Substitutions in a nanobody against a Streptomycetaceae hydrolase

The starting design was a 118-residue nanobody, modelled with its CDR loops and part of its framework against an alpha/beta fold hydrolase from Streptomycetaceae, possibly one domain of a larger protein.

Target: MPALHHLLTSDADIAFWDEGEGDAVLLVHGSFGADWFAPLAGLLPGLRVVRTHRAGYGRSRDRSGRLSVTGHTRHLAEVLGAQGIGQAHVVGHSTGGTHALQLAAAHPGIVRSMVLVEAALP

Starting nanobody: QVQLVESGGGLVQAGGSLRLSCAASGSNVSIVEAGWYRQAPGKQRDFLAVIYSSGTTYYADSVKGRFTISRDNAKNTAYLQMNSLKVEDTAVYYCAASLGDNYLQLYWGQGTQVTVSS

Predicted complex (target, then binder):
């Protein structure tokens, strides 16, 4: 059974899963399904798979009232840091693609590669 | 202030059709992604359909083939075309959308009642 973890940040309680070993992959969901990547996470043997629920989605809480794109992106970096991950491949779906791009821009070197699925680009 | 306003609900006989509209208003705010949900009395809110930024659509099995989601970017409006309506489609229908602002969060409409009579 995948173990659920929580990271308390200054402005959120972020639920996440960190399963497997190998190169790290971060899965970033969009606006229409916090668990959209859950089936895929179980199909990536040989990789360390991290997926989160963004603040205000699923099992995560937003304590700020309203987070910007930058706020959601910071939580991704914080989860990776808390788990000791210096670099990850990042897969973003829908608005999760926007957060993946912002992560690469705001934190140079943390994103090893990127896959965008139906990315929502404002 | 950003607002989503649903319209097009009402009373319709089984086998009939309705088209719901969801207009986004607010200064320089565009729909990026839109979806529709419904909630019958005493039940949880159910996902029905989504249209992503690319134009790709996805439907819940219960409405696949009968309902069609679309959007008109010039009018900043999303639509749900509902055909072959059944009594069990009776519910309050909610529009949800991600808007091109600094938040990219889901905004929700107030809901519009659809009642399907036999």

Numbering runs sequentially along each chain, without an antibody scheme. All structures and binding changes here came from computer prediction, and none was measured.

The nanobody's E33, Y37, V50 and L106 gathered around the target's loop residue F32. In CDR2, Y52 lay against the target's H93, S94 and E118, while S54 and T56 hydrogen-bonded to that glutamate. CDR3 reached the target's S31 and ran along its R66 to V69. Each mutant was built from, and compared with, the template, meaning the best design so far. Substitutions always refer to the nanobody.

1. G35D/Y107S was expected to be a much weaker binder than the starting design. No reliable pose emerged. G35 had grazed the target's F32 and Y107 had hydrogen-bonded to the target's R66, so a charge beside the ring or the loss of that bond may have been responsible.

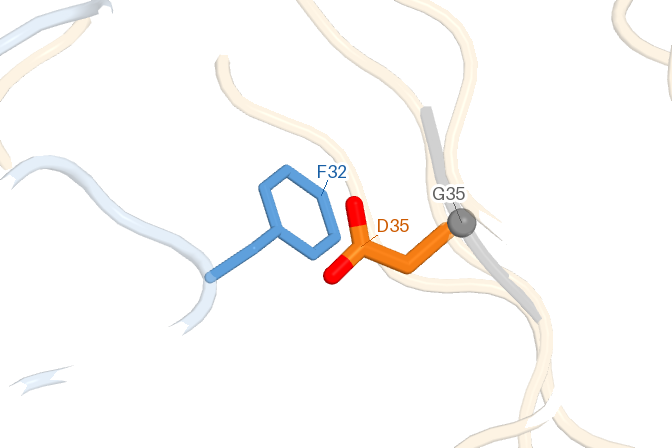
G35D, laid onto the earlier pose near target F32, with the old side chain gray, the new one orange and target residues blue. Here and below, any dashes link polar atoms that lie close in one sampled model; the text counts only contacts that most of the models share.

2. For Y58R/G100L/L106F, the prediction was also much weaker binding. Y58 had made no steady contact, G100 had brushed the target's P122, and L106 had rested on the target's F32. The mutant could not be placed confidently, leaving the cause open.

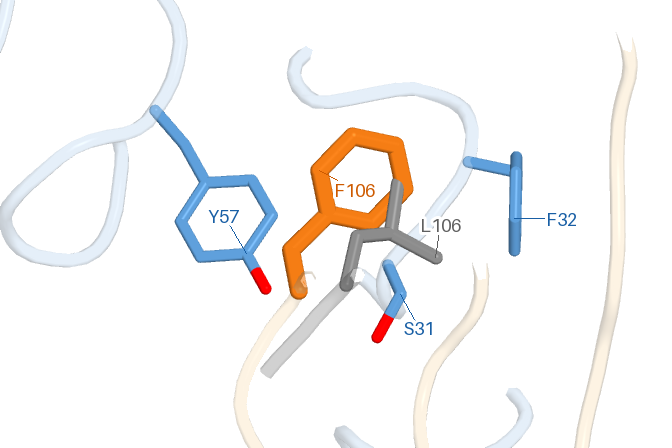
L106F with target S31, F32 and Y57.

3. Y52F/L106F was expected to bind far more weakly. It removed the hydroxyl from the ring beside the target's H93, S94 and E118 and enlarged a neighbor of the target's F32. Without a dependable pose, the two effects could not be separated.

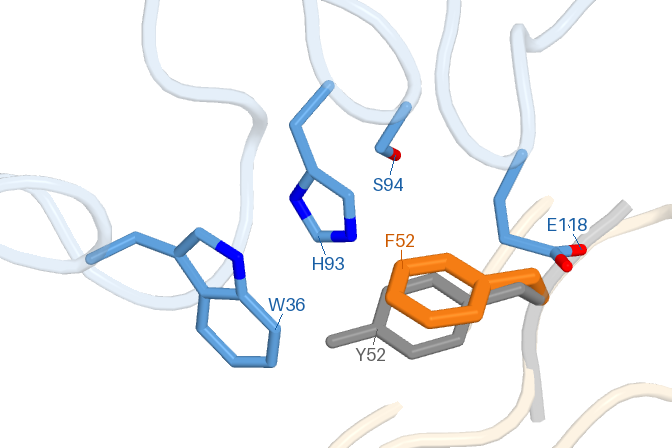
Y52F with target W36, H93, S94 and E118.

4. E33D/T56S/S98E was expected to be a stronger binder and became the template. The shorter D33 kept the hydrogen bond to the target's S94 and added one to its S31, and S56 still bonded to the target's E118. Where S98 had bonded to the target's S31, E98 reached further, forming a salt bridge with the target's R54 and hydrogen bonds to its Y57 and T95. The nanobody's backbone also gained bonds to that arginine and tyrosine. An acid plausibly suited this patch of positive charge and hydroxyls, though no substitution was tested alone.

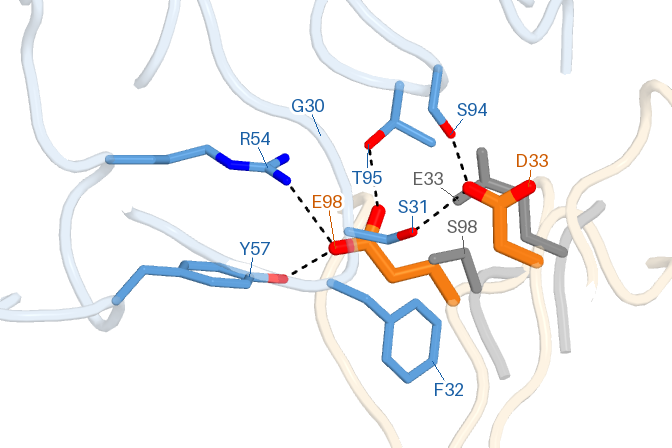
E33D and S98E with target S31, F32, R54, Y57, S94 and T95.

5. S54F/A97F/G100Q gave a weaker predicted binder. F54 still lay against the target's E118 but could not hydrogen-bond as serine had, and F97 found no steady partner. Q100 gained a bond to the target's L121 backbone, apparently too little to offset the added bulk or other costs.

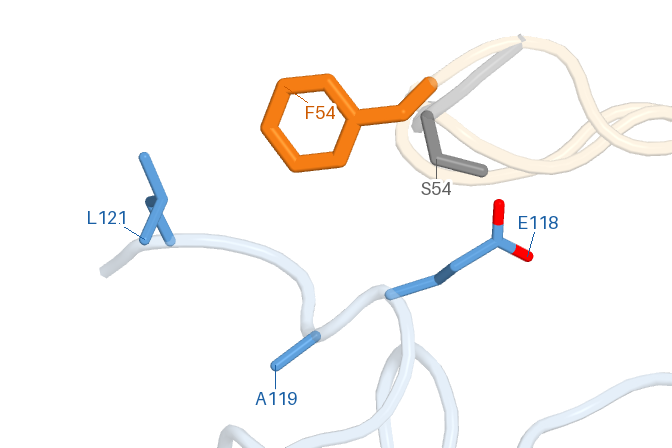
S54F with target E118, A119 and L121.

6. With D33Y/L104F/L106Y, expected binding fell sharply. No convincing pose remained. D33 had bonded to the target's S31 and S94, L104 had touched its V69, T98 and P122, and L106 its F32 and Y57. Placing rings at all these positions together may have crowded the interface.

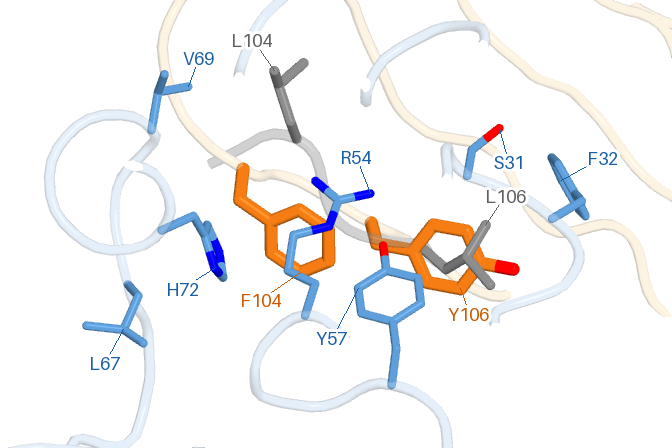
L104F and L106Y, laid onto the earlier pose, with target F32, R54, Y57, V69 and H72.

7. V32I/Y58R/G100L was expected to bind about as well as the template, which was retained. I32 settled more fully against the target's T95 and A120, R58 bonded to its F32 backbone, and L100 met its P122. D33 no longer packed against the target's S31. The added contacts brought no net predicted gain.

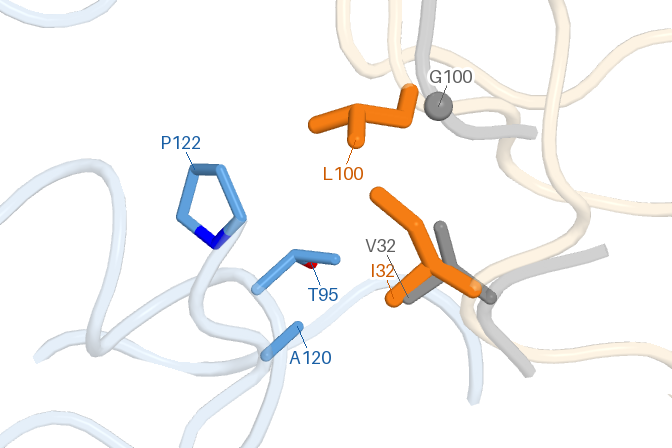
V32I and G100L with target T95, A120 and P122.

8. A96F/G100L/Y107L was predicted to be a far weaker binder. Its placement was uncertain. Since L100 had just been accommodated, the likelier causes were a large ring replacing A96 against the target's F32, or the loss of Y107's hydrogen bond to the target's R66.

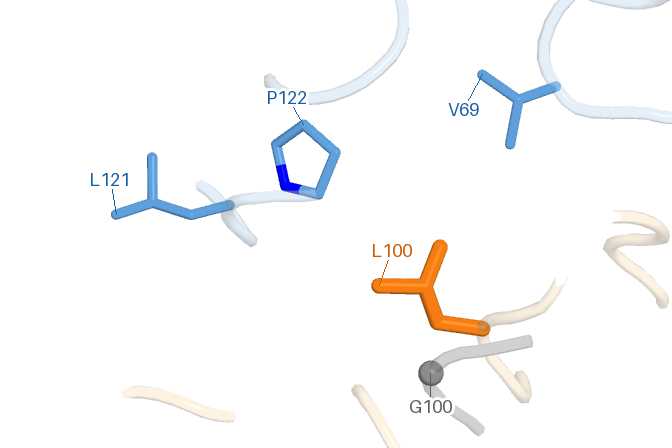
G100L with target V69, L121 and P122.

9. V32I/Y52F/L106F likewise came out much weaker in predicted binding. There was no trustworthy pose to inspect. I32 had been tolerated in mutant 7, so suspicion fell on the pair shared with mutant 3, which altered contacts with the target's H93 and S94 and with its F32 and Y57.

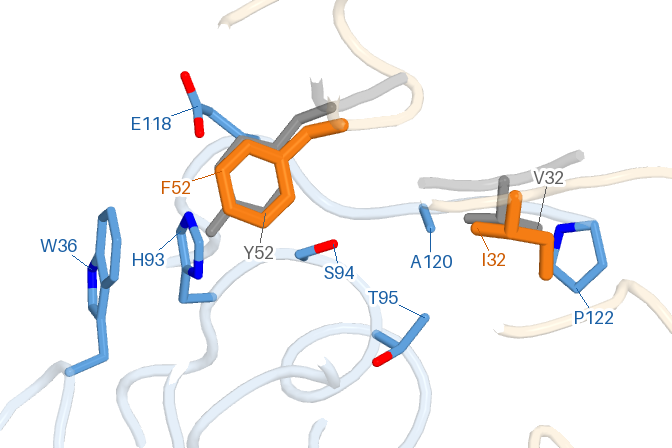
Y52F and V32I with target H93, S94, T95, E118 and A120.

10. S54V/Y58R/N102D yielded a stronger expected binder and was carried forward. V54 gave up serine's hydrogen bond to the target's E118 but stayed against it. R58, replacing a tyrosine that had scarcely reached the target, formed a salt bridge with that glutamate and lay on the target's W36. D102 preserved the backbone bond to the target's V69. The charge pairing may have helped, although Y58R had also appeared in mutants that did not improve.

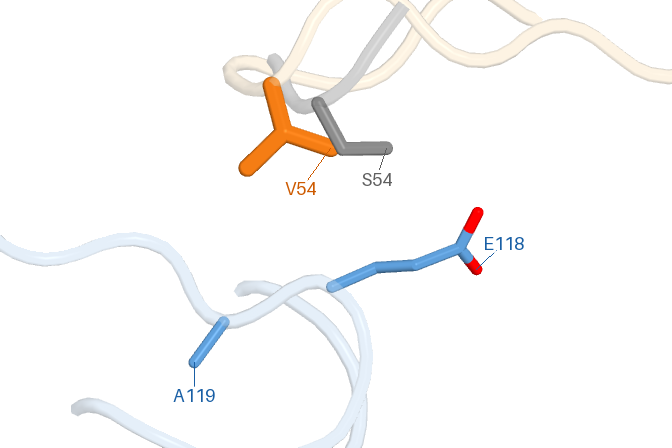
S54V with target E118 and A119.

11. V29S/V54S/Q105G was expected to be a much weaker binder than this new template. Position 29 had no steady contact before or after, and the restored S54 only skimmed the target's E118. In CDR3, D101 lost a salt bridge to the target's R66 and Y103 left the target's S68. Glycine at 105 perhaps loosened the loop, as the glutamine itself had made only glancing contacts.

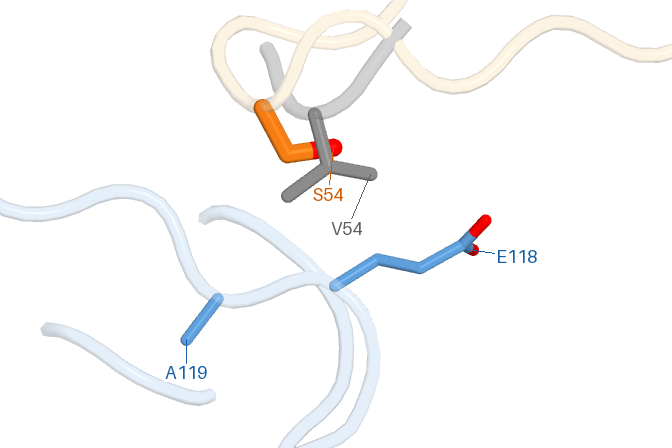
V54S with target E118 and A119.

12. D33E/G35V/V50I lowered predicted binding greatly. E33 kept the bond to the target's S94 but lost the one to its S31. V35 and I50 both touched the target's F32, while the nanobody's Y37 and A96 lost contact with it. Larger side chains seemed to displace the ring's existing partners.

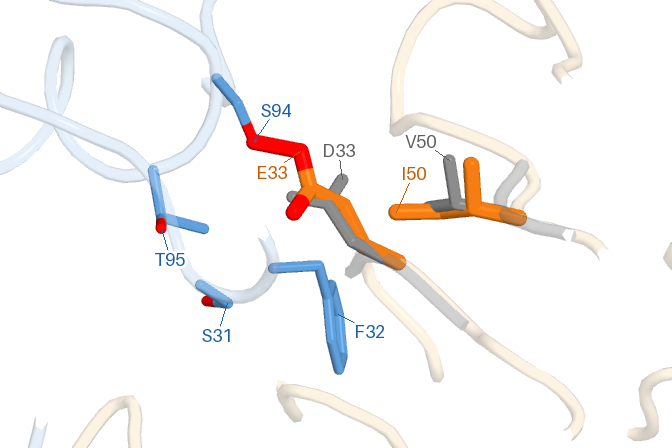
D33E and V50I with target S31, F32, S94 and T95.

13. Y52S/L106M was expected to bind much more weakly. The model found no settled arrangement. Serine lacked the ring that had covered the target's H93, S94 and E118, and a more flexible chain replaced leucine against the target's F32 and Y57. Either could have mattered.

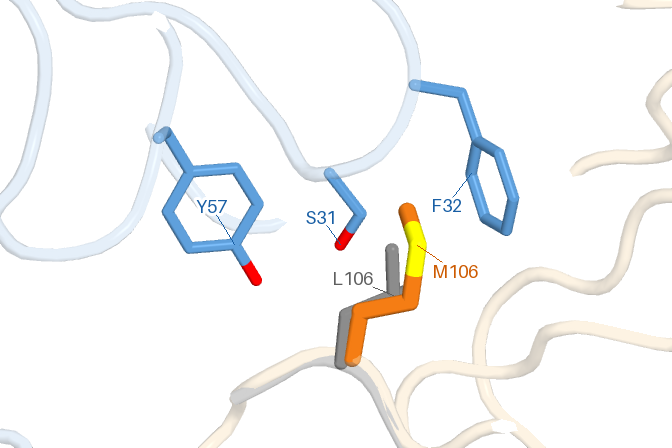
L106M with target S31, F32 and Y57.

14. From D33L/Y52F/A96F came another far weaker predicted binder. Again the pose was unresolved. Leucine could not reproduce D33's hydrogen bonds to the target's S31 and S94, position 52 lost its hydroxyl, and F96 may have crowded the target's F32.

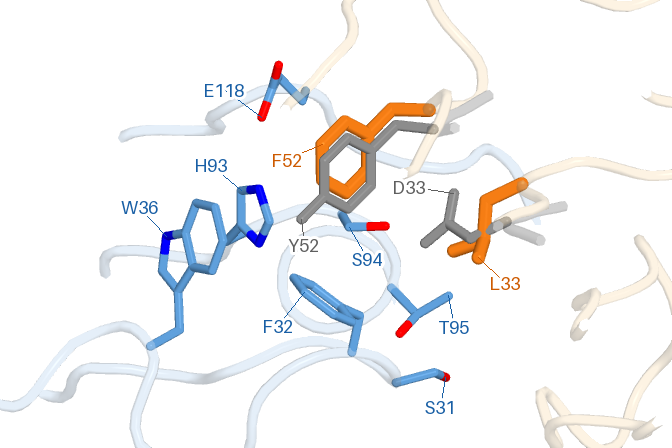
Y52F and D33L with target S31, F32, H93, S94 and E118.

15. G100L/L106F was expected to be a stronger binder and took over as the template. L100 reached the target's P122, where glycine had made no steady contact. F106 lay against the target's F32 and Y57, suitable aromatic neighbors, although the backbone bond to that tyrosine disappeared. CDR3 also shifted its hold: D102 released the target's V69, and L104 made backbone bonds to the target's L67 and H72. Both substitutions had appeared in much weaker predicted binders, even together in mutant 2, so their value evidently depended on the surrounding sequence.

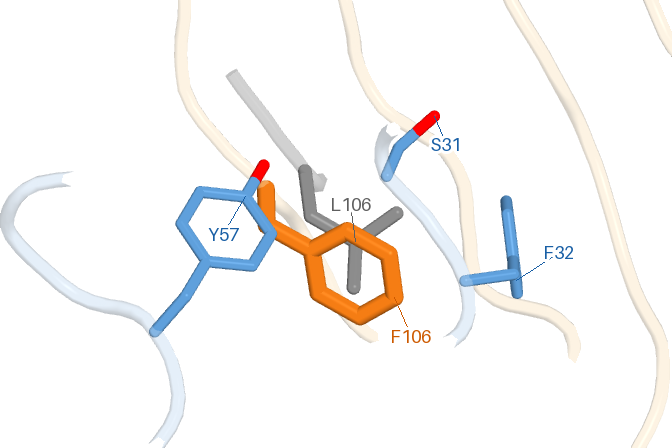
L106F with target S31, F32 and Y57.

16. D33E/S53I/F106H was predicted to bind far less strongly. It had no well-defined pose. It lengthened the acid bonded to the target's S31 and S94, added bulk against its A120, and put a more polar ring beside its F32 and Y57. Their separate effects were unknown.

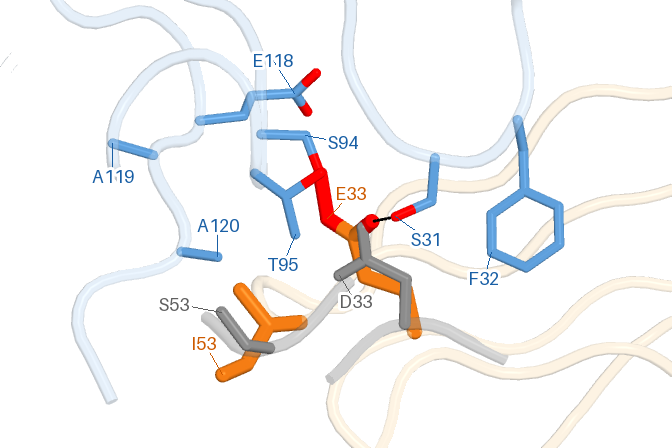
D33E and S53I with target S31, F32, S94 and A120.

17. L104Y/Q105T made for a much weaker expected binder. Y104 touched the target's V69 and T95 but lost leucine's backbone bonds to its L67 and H72. T105 dropped glutamine's bond to the target's G65 backbone. E98 also lost the target's Y57 and L100 its P122, suggesting that the disturbance spread along CDR3.

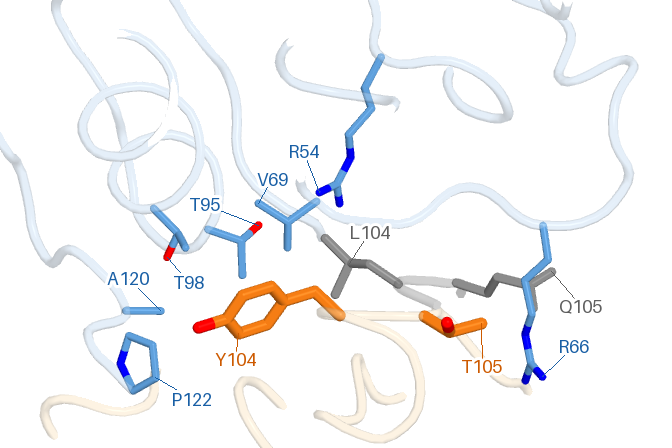
L104Y and Q105T with target R66, V69, T95 and P122.

18. Expected binding was far weaker for G35N/Y52F. F52 stayed on the target's H93 and E118 but left its S94. N35 only grazed the target's S31 and F32, and the nanobody's D33, Y37 and A96 all lost that phenylalanine. New contacts, including F47 on the ring and a regained R58 salt bridge to the target's E118, did not compensate. As in mutant 12, filling position 35 may have disrupted the pocket.

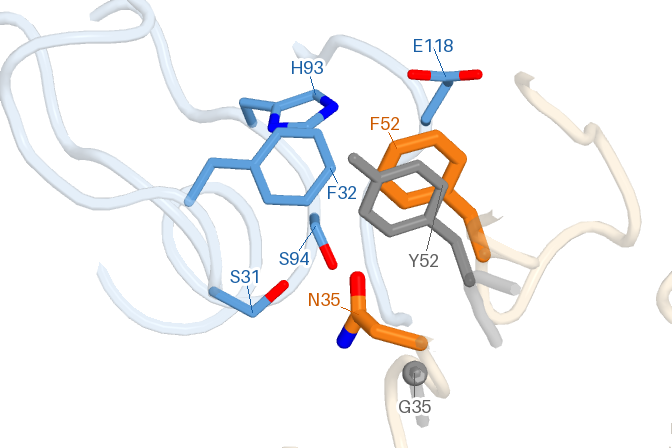
Y52F and G35N with target S31, F32, H93, S94 and E118.

19. A97V/L104S/F106W was expected to be a much weaker binder. V97 had no steady partner, and W106 retained the target's F32 and Y57 while adding its S31. S104 bonded through its backbone to the target's R54 but gave up leucine's contacts with its L67, V69 and H72, a plausible source of the decline.

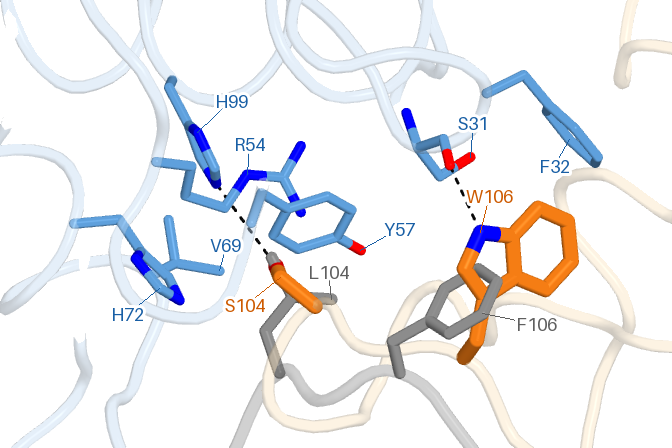
L104S and F106W with target F32, R54, Y57, V69 and H72.

The best design overall was mutant 15, carrying E33D/S54V/T56S/Y58R/S98E/G100L/N102D/L106F. It was expected to be a much stronger binder than the starting design, with moderate confidence in the modelled interface.

Final nanobody: QVQLVESGGGLVQAGGSLRLSCAASGSNVSIVDAGWYRQAPGKQRDFLAVIYSVGSTRYADSVKGRFTISRDNAKNTAYLQMNSLKVEDTAVYYCAAELLDDYLQFYWGQGTQVTVSS

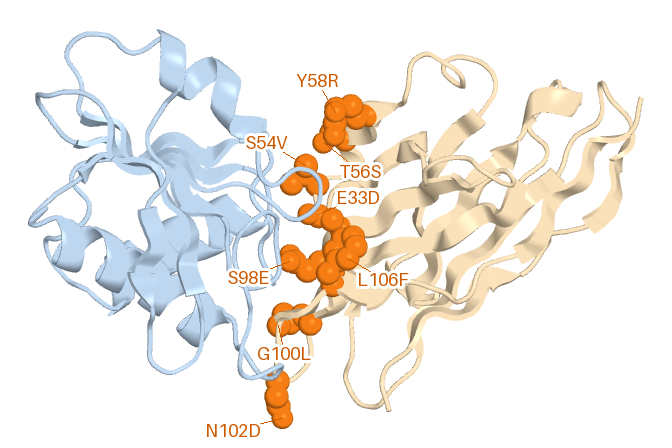
The final complex, with the target pale blue, the nanobody pale orange and side chains differing from the start as orange spheres.

Because substitutions came in groups, the lessons for single positions remained inferences. The predictions favored enclosing the target's F32 with the nanobody's Y37, V50, A96 and F106, while keeping glycine at 35 and small residues at 96 and 97. Beside that pocket they favored acids: a short D33 for the target's S31 and S94, and a longer E98 for its R54, Y57 and T95.

Against the target's H93, S94 and E118, they favored tyrosine at 52, whose every replacement accompanied much weaker predicted binding, supported by compact V54 and S56. R58 was retained, but its salt bridge was not a steady feature of the final interface. In CDR3 they favored leucine at 100 against the target's P122, leucine at 104 against its V69 and H72, and Y103 and Q105 along its G65 to L67 loop. The changes to avoid were crowding the pocket around the target's F32, removing the acid at 33, and replacing Y52, L104, Q105 or Y107.